The site to be covered is a long, mostly helical surface where leucine, isoleucine and phenylalanine side chains lie among polar and charged ones. A binder has to shield the greasy parts from water without crowding them or burying an unpaired charge. The target is the LXG domain of a WXG superfamily protein from Oscillospiraceae, and the binder is an 80-residue minibinder that contacts it mainly through two helices.

Target sequence: MGELTKTLVLDEEAFDKGVEEFAELSTKISKLRKDIEDMLTTIESGFDTPAGHKFIDSCKNNLLEPLDKQEAVVKHISDTLKQCRQEYSSVFSEYNELVQLINN

Starting binder: QDRREEIKRALDKLLVLIVESLRIQREFNDLDPDSELSVAEFVEAVRDIVEALRELPDEDPDLDPDLVDRLERALDEVAA

Predicted complex (target, then binder):
């Protein structure tokens, strides 16, 4: 009894910490991407040469697009950990109910 | 004149934000080390940006050499 309870508490704490850390990272990436977009909008009006357009396009393709994908992946990891924690708790509850039924 | 200074300030901020992007990719790798590919791909993407930056005419953008040095150091740290 105590060993199972201790194991369950440890697993939940690890899920909670992981969910928080990945959610915070997703928020940092979101803010960073927005700040980059704002700066590119300002810069774009002054970069009318072919080299300037190449630089702006490189930032969009090699900075903004990767950051957008990373934000989505990190958010998905956080959401998946939340779901795993909920399912883990549900399975534990079903196990305890089954044990009670068997012992009756 | 004011517009040229506005664009220069935005470019300087963009370089700082690119350095921060490299640092955040390293933070992500610390949390999920099995995503090693995403960090390596991002480092190569930033190298392409630096190459495009070096092709800009010197008279249009006045690049801050300290910010360029910070970017080069960040690339080396993340790639190491």
């Amino acid at each position: 009894m105590g060993e199972l309870t201790k194991t369950l508490v440890l697993d939940e704490e690890a899920f909670d910490k992981g969910v928080e850390e990945f959610a915070e990272l997703s928020t940092k990436i979101s803010k960073l991407r927005k700040d980059i977009e704002d700066m590119l909008t300002t810069i774009e009006s002054g970069f009318d040469t072919p080299a300037g357009h190449k630089f702006i396009d490189s930032c969009k393709n090699n900075l903004l697009e990767p950051l957008d994908k990373q934000e989505a992946v990190v958010k998905h990891i956080s959401d998946t950990l939340k779901q795993c924690r909920q399912e883990y708790s549900s399975v534990f509850s079903e196990y305890n109910e089954l044990v009670q039924l068997i012992n009756n | 004149q004011d517009r040229r200074e506005e664009i220069k300030r935005a470019l300087d901020k963009l370089l700082v934000l690119i350095v921060e992007s490299l640092r955040i990719q390293r933070e992500f790798n610390d949390l999920d080390p099995d995503s090693e590919l995403s960090v390596a791909e991002f480092v190569e993407a930033v190298r392409d940006i630096v190459e495009a930056l070096r092709e800009l005419p010197d008279e249009d953008p006045d690049l801050d050499p300290d910010l360029v040095d910070r970017l080069e150091r960040a690339l080396d740290e993340v790639a190491a």

All structures and effects here come from comparing computer predictions, and none has been measured. Each round mutates the current lead, meaning the best design so far, and is judged against it. Residues are the binder's unless marked as the target's.

## Round 1: L17K

L17, on helix 1, rests against target L32, D35 and I36. Replacing it with lysine is predicted to diminish binding. K17 keeps those neighbors, reaches target M39 and forms a salt bridge with target D35. The ion pair probably cannot repay the cost of putting a charge beside hydrophobic side chains.

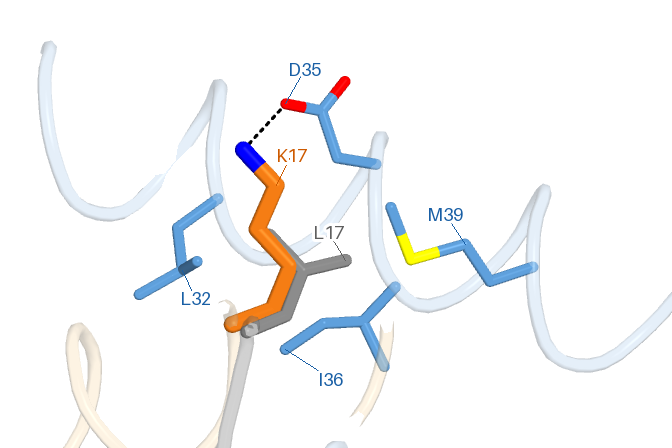
L17K beside target L32, D35, I36 and M39, with the old side chain in gray, the new one in orange and target residues in blue. These views use one predicted model apiece and draw its polar contacts as dashes; a bond that most other predictions lack is treated as absent in the text.

## Round 2: R3S

Near the start of helix 1, R3 hydrogen bonds to target S45. Shortening it to serine is predicted to be neutral, so the lead is unchanged. S3 makes no lasting contact, which suggests that this peripheral bond is worth little, as is common where water competes.

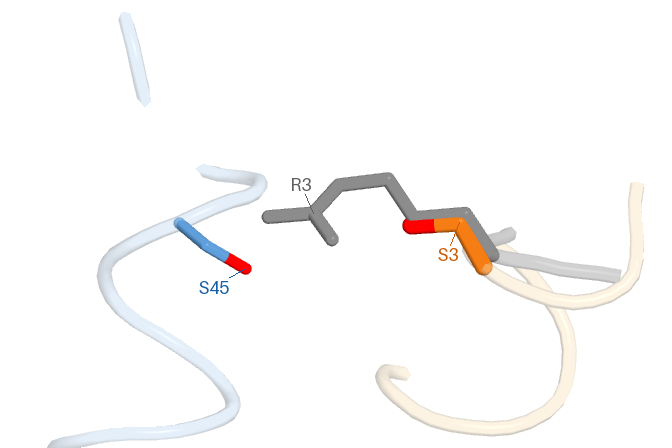
R3S with target S45.

## Round 3: L14I

L14, also on helix 1, nestles among target I36, L40, I43 and F55. The swap to its isomer isoleucine is computed to be strongly unfavorable. I14 touches target M39, L40 and I43 but lets go of I36 and F55, and binder D32 loses target F22. Hydrophobicity hardly changes, so branching nearer the backbone likely gives the wrong shape.

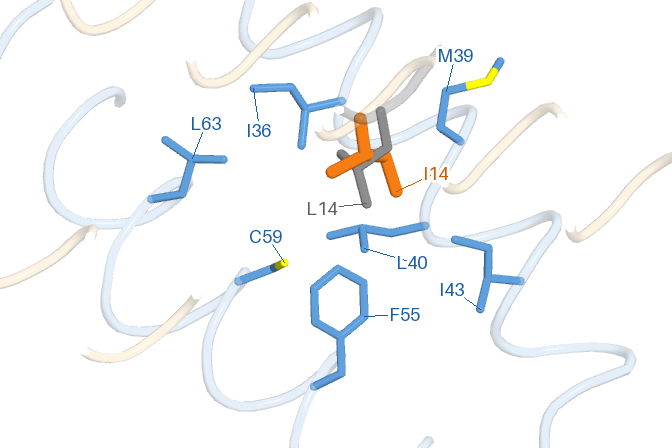
L14I among target I36, M39, L40, I43, F55, C59 and L63.

## Round 4: L17F

This mutation puts an aromatic ring where leucine meets target L32, D35 and I36. It is predicted to be highly deleterious. F17 keeps those partners and adds target M39, but farther along, L31 loses target E21 and D32 loses target F22. The ring may displace the helix. Like lysine, it seems to fit less well than leucine.

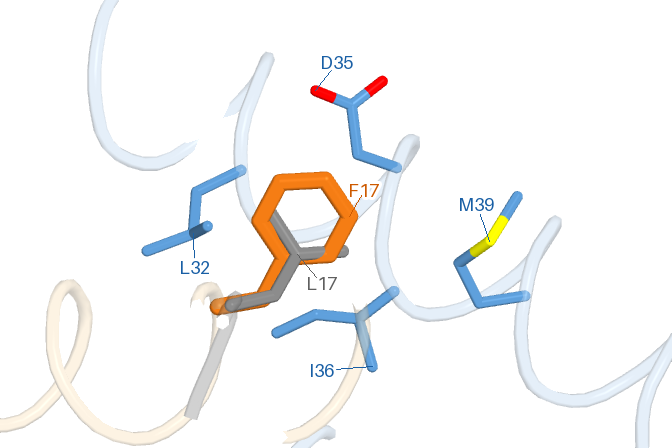
L17F next to target L32, D35, I36 and M39.

## Round 5: L14Y

Tyrosine replaces the leucine surrounded by target I36, L40, I43 and F55. The mutation is predicted to diminish binding sharply. The variant cannot be placed reliably on the target, so its contacts are unknown. A large ring with a polar hydroxyl plausibly suits this greasy pocket poorly.

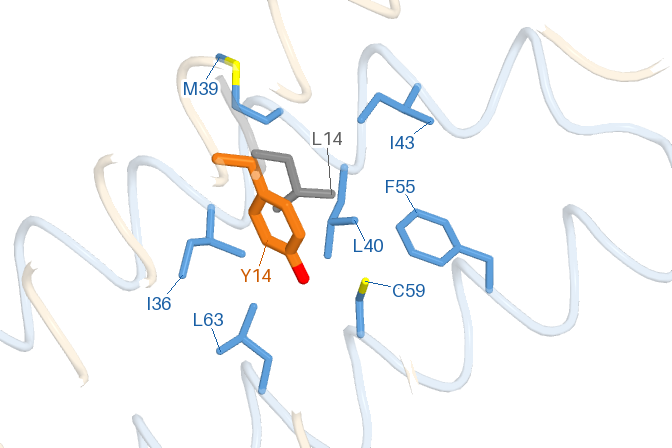
L14Y laid onto the earlier design's pose, with target I36, M39, L40, I43, F55, C59 and L63.

## Round 6: L14F

Phenylalanine offers the same pocket a ring without the hydroxyl. This is computed to be very unfavorable. F14 contacts target M39, F55 and C59, abandoning I36, L40 and I43. Helix 1 gains contacts with target L32 and V73, but K13 loses target M39, and F28 and D32 lose target F22. Together, the substitutions at position 14 suggest a pocket that selects for leucine's shape.

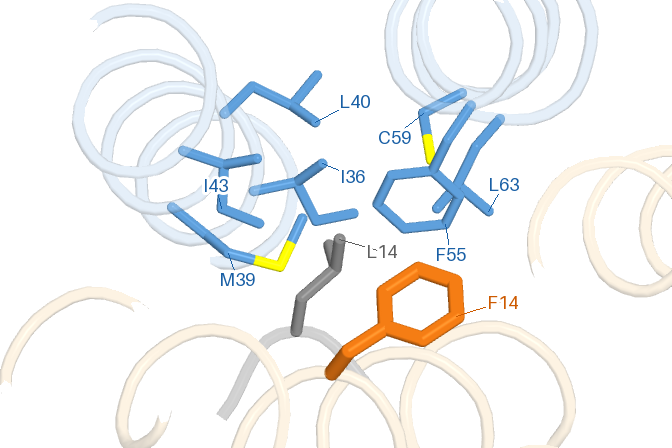
L14F among target I36, M39, L40, I43, F55, C59 and L63.

## Round 7: A45N

On helix 2, A45 lies against target N62. Asparagine here is predicted to boost binding, and the variant becomes the current lead. N45 still touches target N62, while P61 gains target F47 and L31 loses target E21. An amide is a reasonable neighbor for another amide, but no new hydrogen bond appears, so the contacts leave the gain largely unexplained.

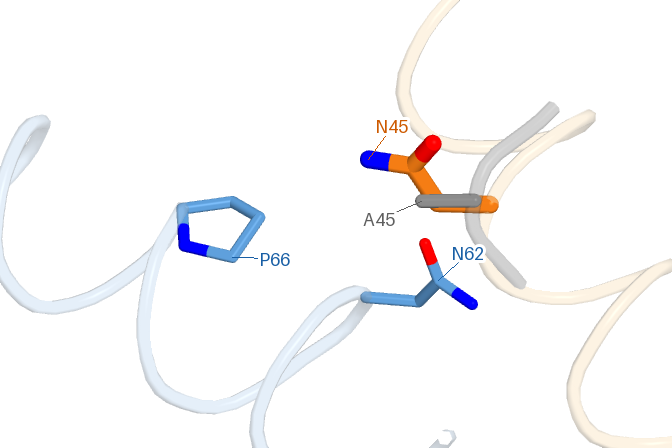
A45N near target N62 and P66.

## Round 8: I49K

I49, a turn farther along helix 2, sits among target F55, S58, C59, N62 and L63. Lysine in its place is predicted to be severely deleterious. No trustworthy binding arrangement emerges. The likely problem is a charge buried where no acidic partner is available.

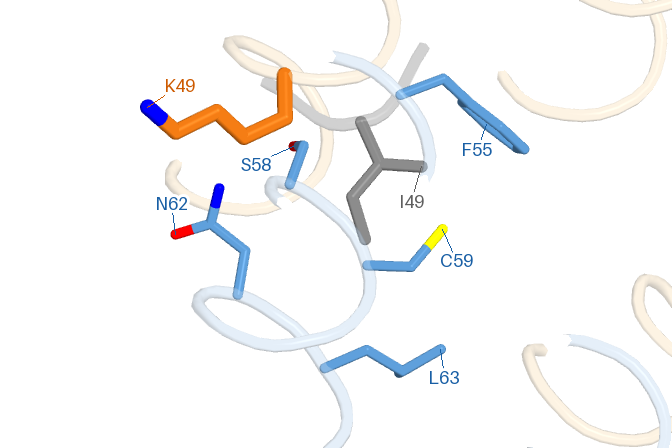
I49K laid onto the earlier design's pose, with target F55, S58, C59, N62 and L63.

## Round 9: L11R

L11 on helix 1 covers target I43 and F55. Changing it to arginine is computed to be unfavorable. R11 only grazes target I43 and no longer meets target F55. Elsewhere S21 gains target L67 and L31 regains target E21, while P61 loses target F47. Uncovering the hydrophobic patch probably outweighs those gains.

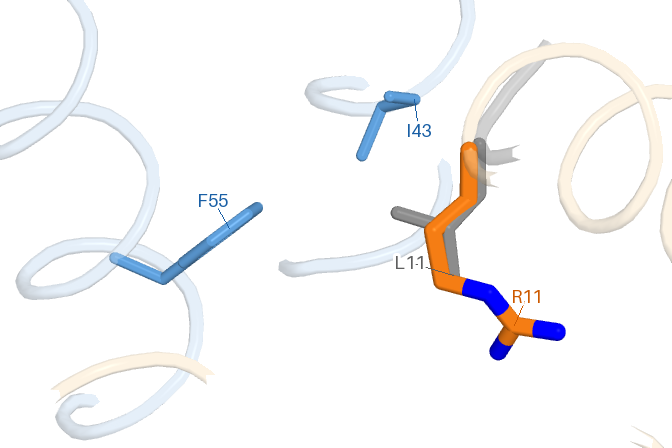
L11R with target I43 and F55.

## Round 10: L17I, I24A and L31N

These mutations run along helix 1, where L17 touches target L32, D35 and I36, I24 touches target K28 and I29, and L31 touches target F22. Together they are predicted to diminish binding greatly. I17 trades target D35 for M39, A24 and N31 make no persistent contact, and L14 slips off target L40 and I43. New hydrogen bonds from helix 2 to target S58 and N62 apparently cannot offset the lost packing, though no single mutation can be blamed.

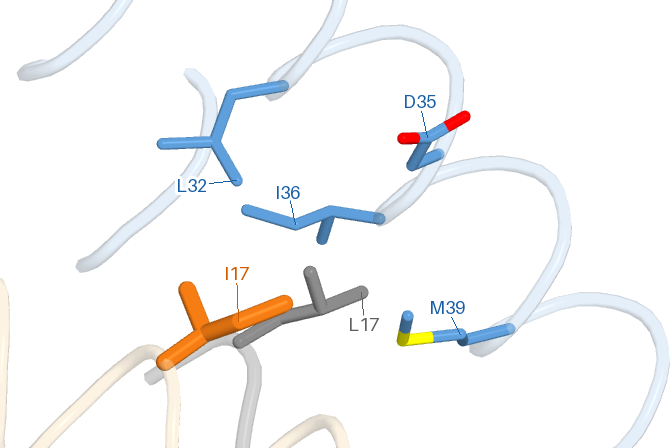
L17I beside target L32, D35, I36 and M39.

## Round 11: S21W, F28Y and L31Y

In the current lead, S21 brushes target L32, I36, L63 and L67, F28 contacts target L25, Q70 and V74, and L31 meets target F22. The combination is computed to be strongly unfavorable. W21 spreads over target L32, L63, P66 and L67 and hydrogen bonds to target Q70. Y28 keeps target L25 and V74, and Y31 keeps target F22. However, L14, E27 and F42 lose target L40, L25 and L63 respectively, so the combined bulk may unseat the helices.

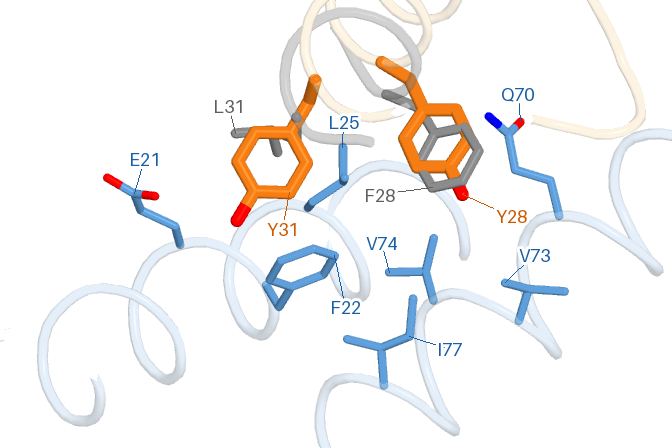
F28Y and L31Y with target E21, F22, L25, Q70, V73, V74 and I77.

## Round 12: L53W

L53 on helix 2 leans on target F55. Tryptophan at this position is predicted to be deleterious. W53 still reaches only target F55, while I7 gains target G46 and P61 loses target F47. The larger ring finds no extra partner and may crowd its neighbors.

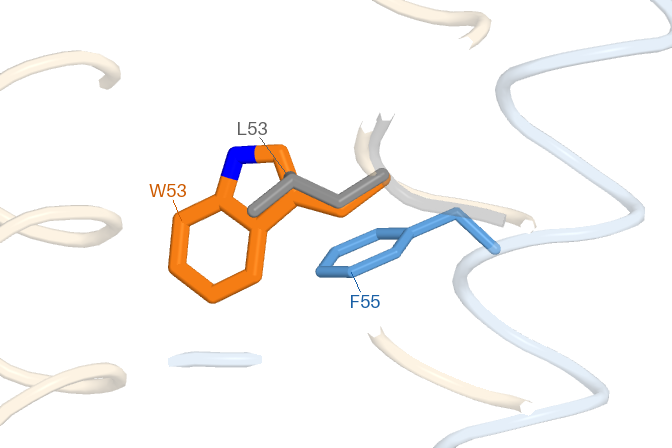
L53W against target F55.

## Round 13: L37E, F42H and P57V

L37, in the loop between the helices, contacts target Q70. On helix 2, F42 contacts target L63 and P66, and P57 skims target T49 and A51. This set is predicted to be beneficial and becomes the current lead, keeping A45N.

The mutated positions actually make less contact: E37 grazes target Q70, H42 grazes target L63, and V57 has no regular partner. Meanwhile I7 gains target G46 and F47, and S21 gains target L67, although P61 loses target F47. Helix 1 may seat better, but the credit cannot be divided among the mutations.

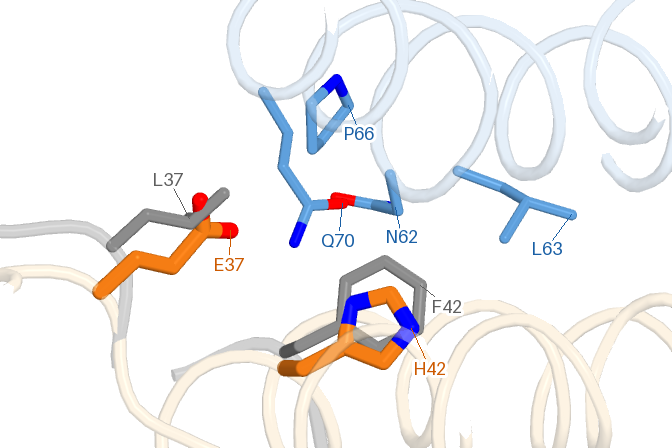
F42H and L37E near target N62, L63, P66 and Q70.

## Round 14: A10W, S21F and E55Y

A10 lies against target T42 and I43, S21 touches target L67, and E55 forms a salt bridge with target K54. Making them all aromatic is predicted to diminish binding. W10 adds target M39 and F21 adds target L32, L63 and P66, but Y55 gives up the salt bridge and only skims target A51. Despite some gains elsewhere, E6, I7 and L11 lose target T42, G46 and I43 respectively. Crowding, the lost ion pair or both could be responsible.

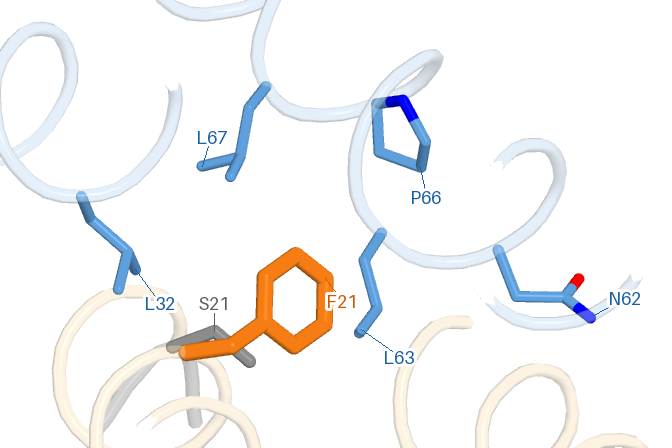
S21F among target L32, N62, L63, P66 and L67.

## Round 15: K13Q, L31K and S35Q

K13 touches target M39, L31 now touches target E21 and F22, and the loop residue S35 has no regular partner. The combined effect is predicted to be neutral, and the lead stays. Q13 and K31 keep the old contacts, K31 adds a salt bridge to target E21, and Q35 remains free, while I24 loses target L32. These edge positions seem to tolerate long polar side chains, though opposing effects could cancel.

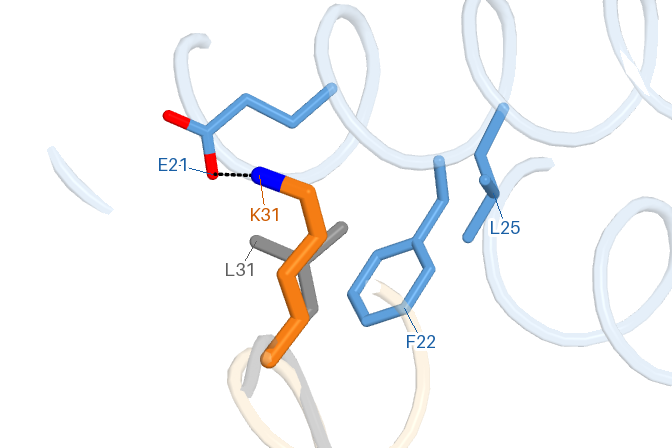
L31K with target E21, F22 and L25.

## Round 16: P33G

P33 sits in the connecting loop without any sustained target contact. Glycine here is computed to make essentially no difference and is not carried forward. G33 also stays clear of the target. I24 loses target L32 and I49 loses target L63, yet the interface appears to tolerate a more flexible loop.

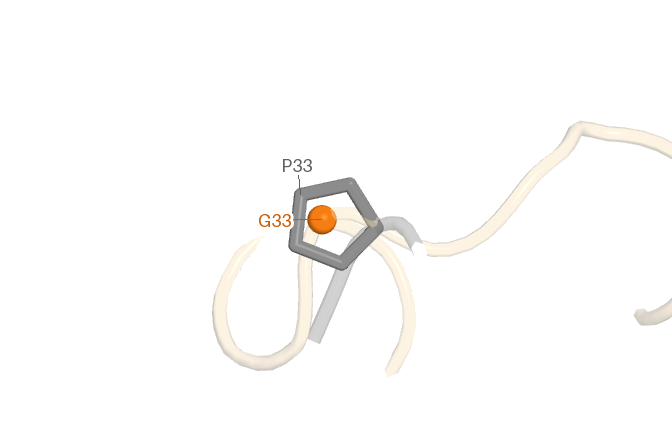
P33G, with no target residue close enough to be drawn.

## What the predictions favor

The best design overall is the lead from round 13, carrying L37E, F42H, A45N and P57V. It is predicted to bind better than the starting binder, with a confidently modelled interface.

Final binder: QDRREEIKRALDKLLVLIVESLRIQREFNDLDPDSEESVAEHVENVRDIVEALRELVDEDPDLDPDLVDRLERALDEVAA

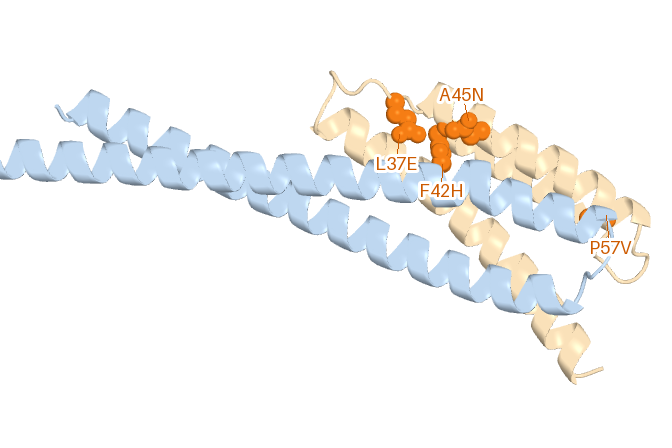
The whole final complex, with the target in pale blue, the binder in pale orange and side chains that differ from the start as orange spheres.

The predictions favor a closely fitted aliphatic core. Leucine is preferred at position 14, against target I36, L40, I43 and F55, and at position 17, against target L32 and I36. L11, I49 and L53 gather around target F55 and appear to need medium-sized hydrophobic side chains. I24 and F28 extend the packing toward target I29, L25 and V74, though they are only mutated in combinations.

Polar side chains fit best at the margins. Asparagine is favored over alanine at position 45, beside target N62, and E37 and H42 are favored as a set with V57. Positions 3 and 33 look permissive, as do 13, 31 and 35 when changed together.

The changes to avoid are positive charges at 11, 17 or 49, aromatic rings at 14, 17 or 53, and even isoleucine at 14. An added salt bridge or a broader contact is not predicted to help when it comes at the expense of the core's fit.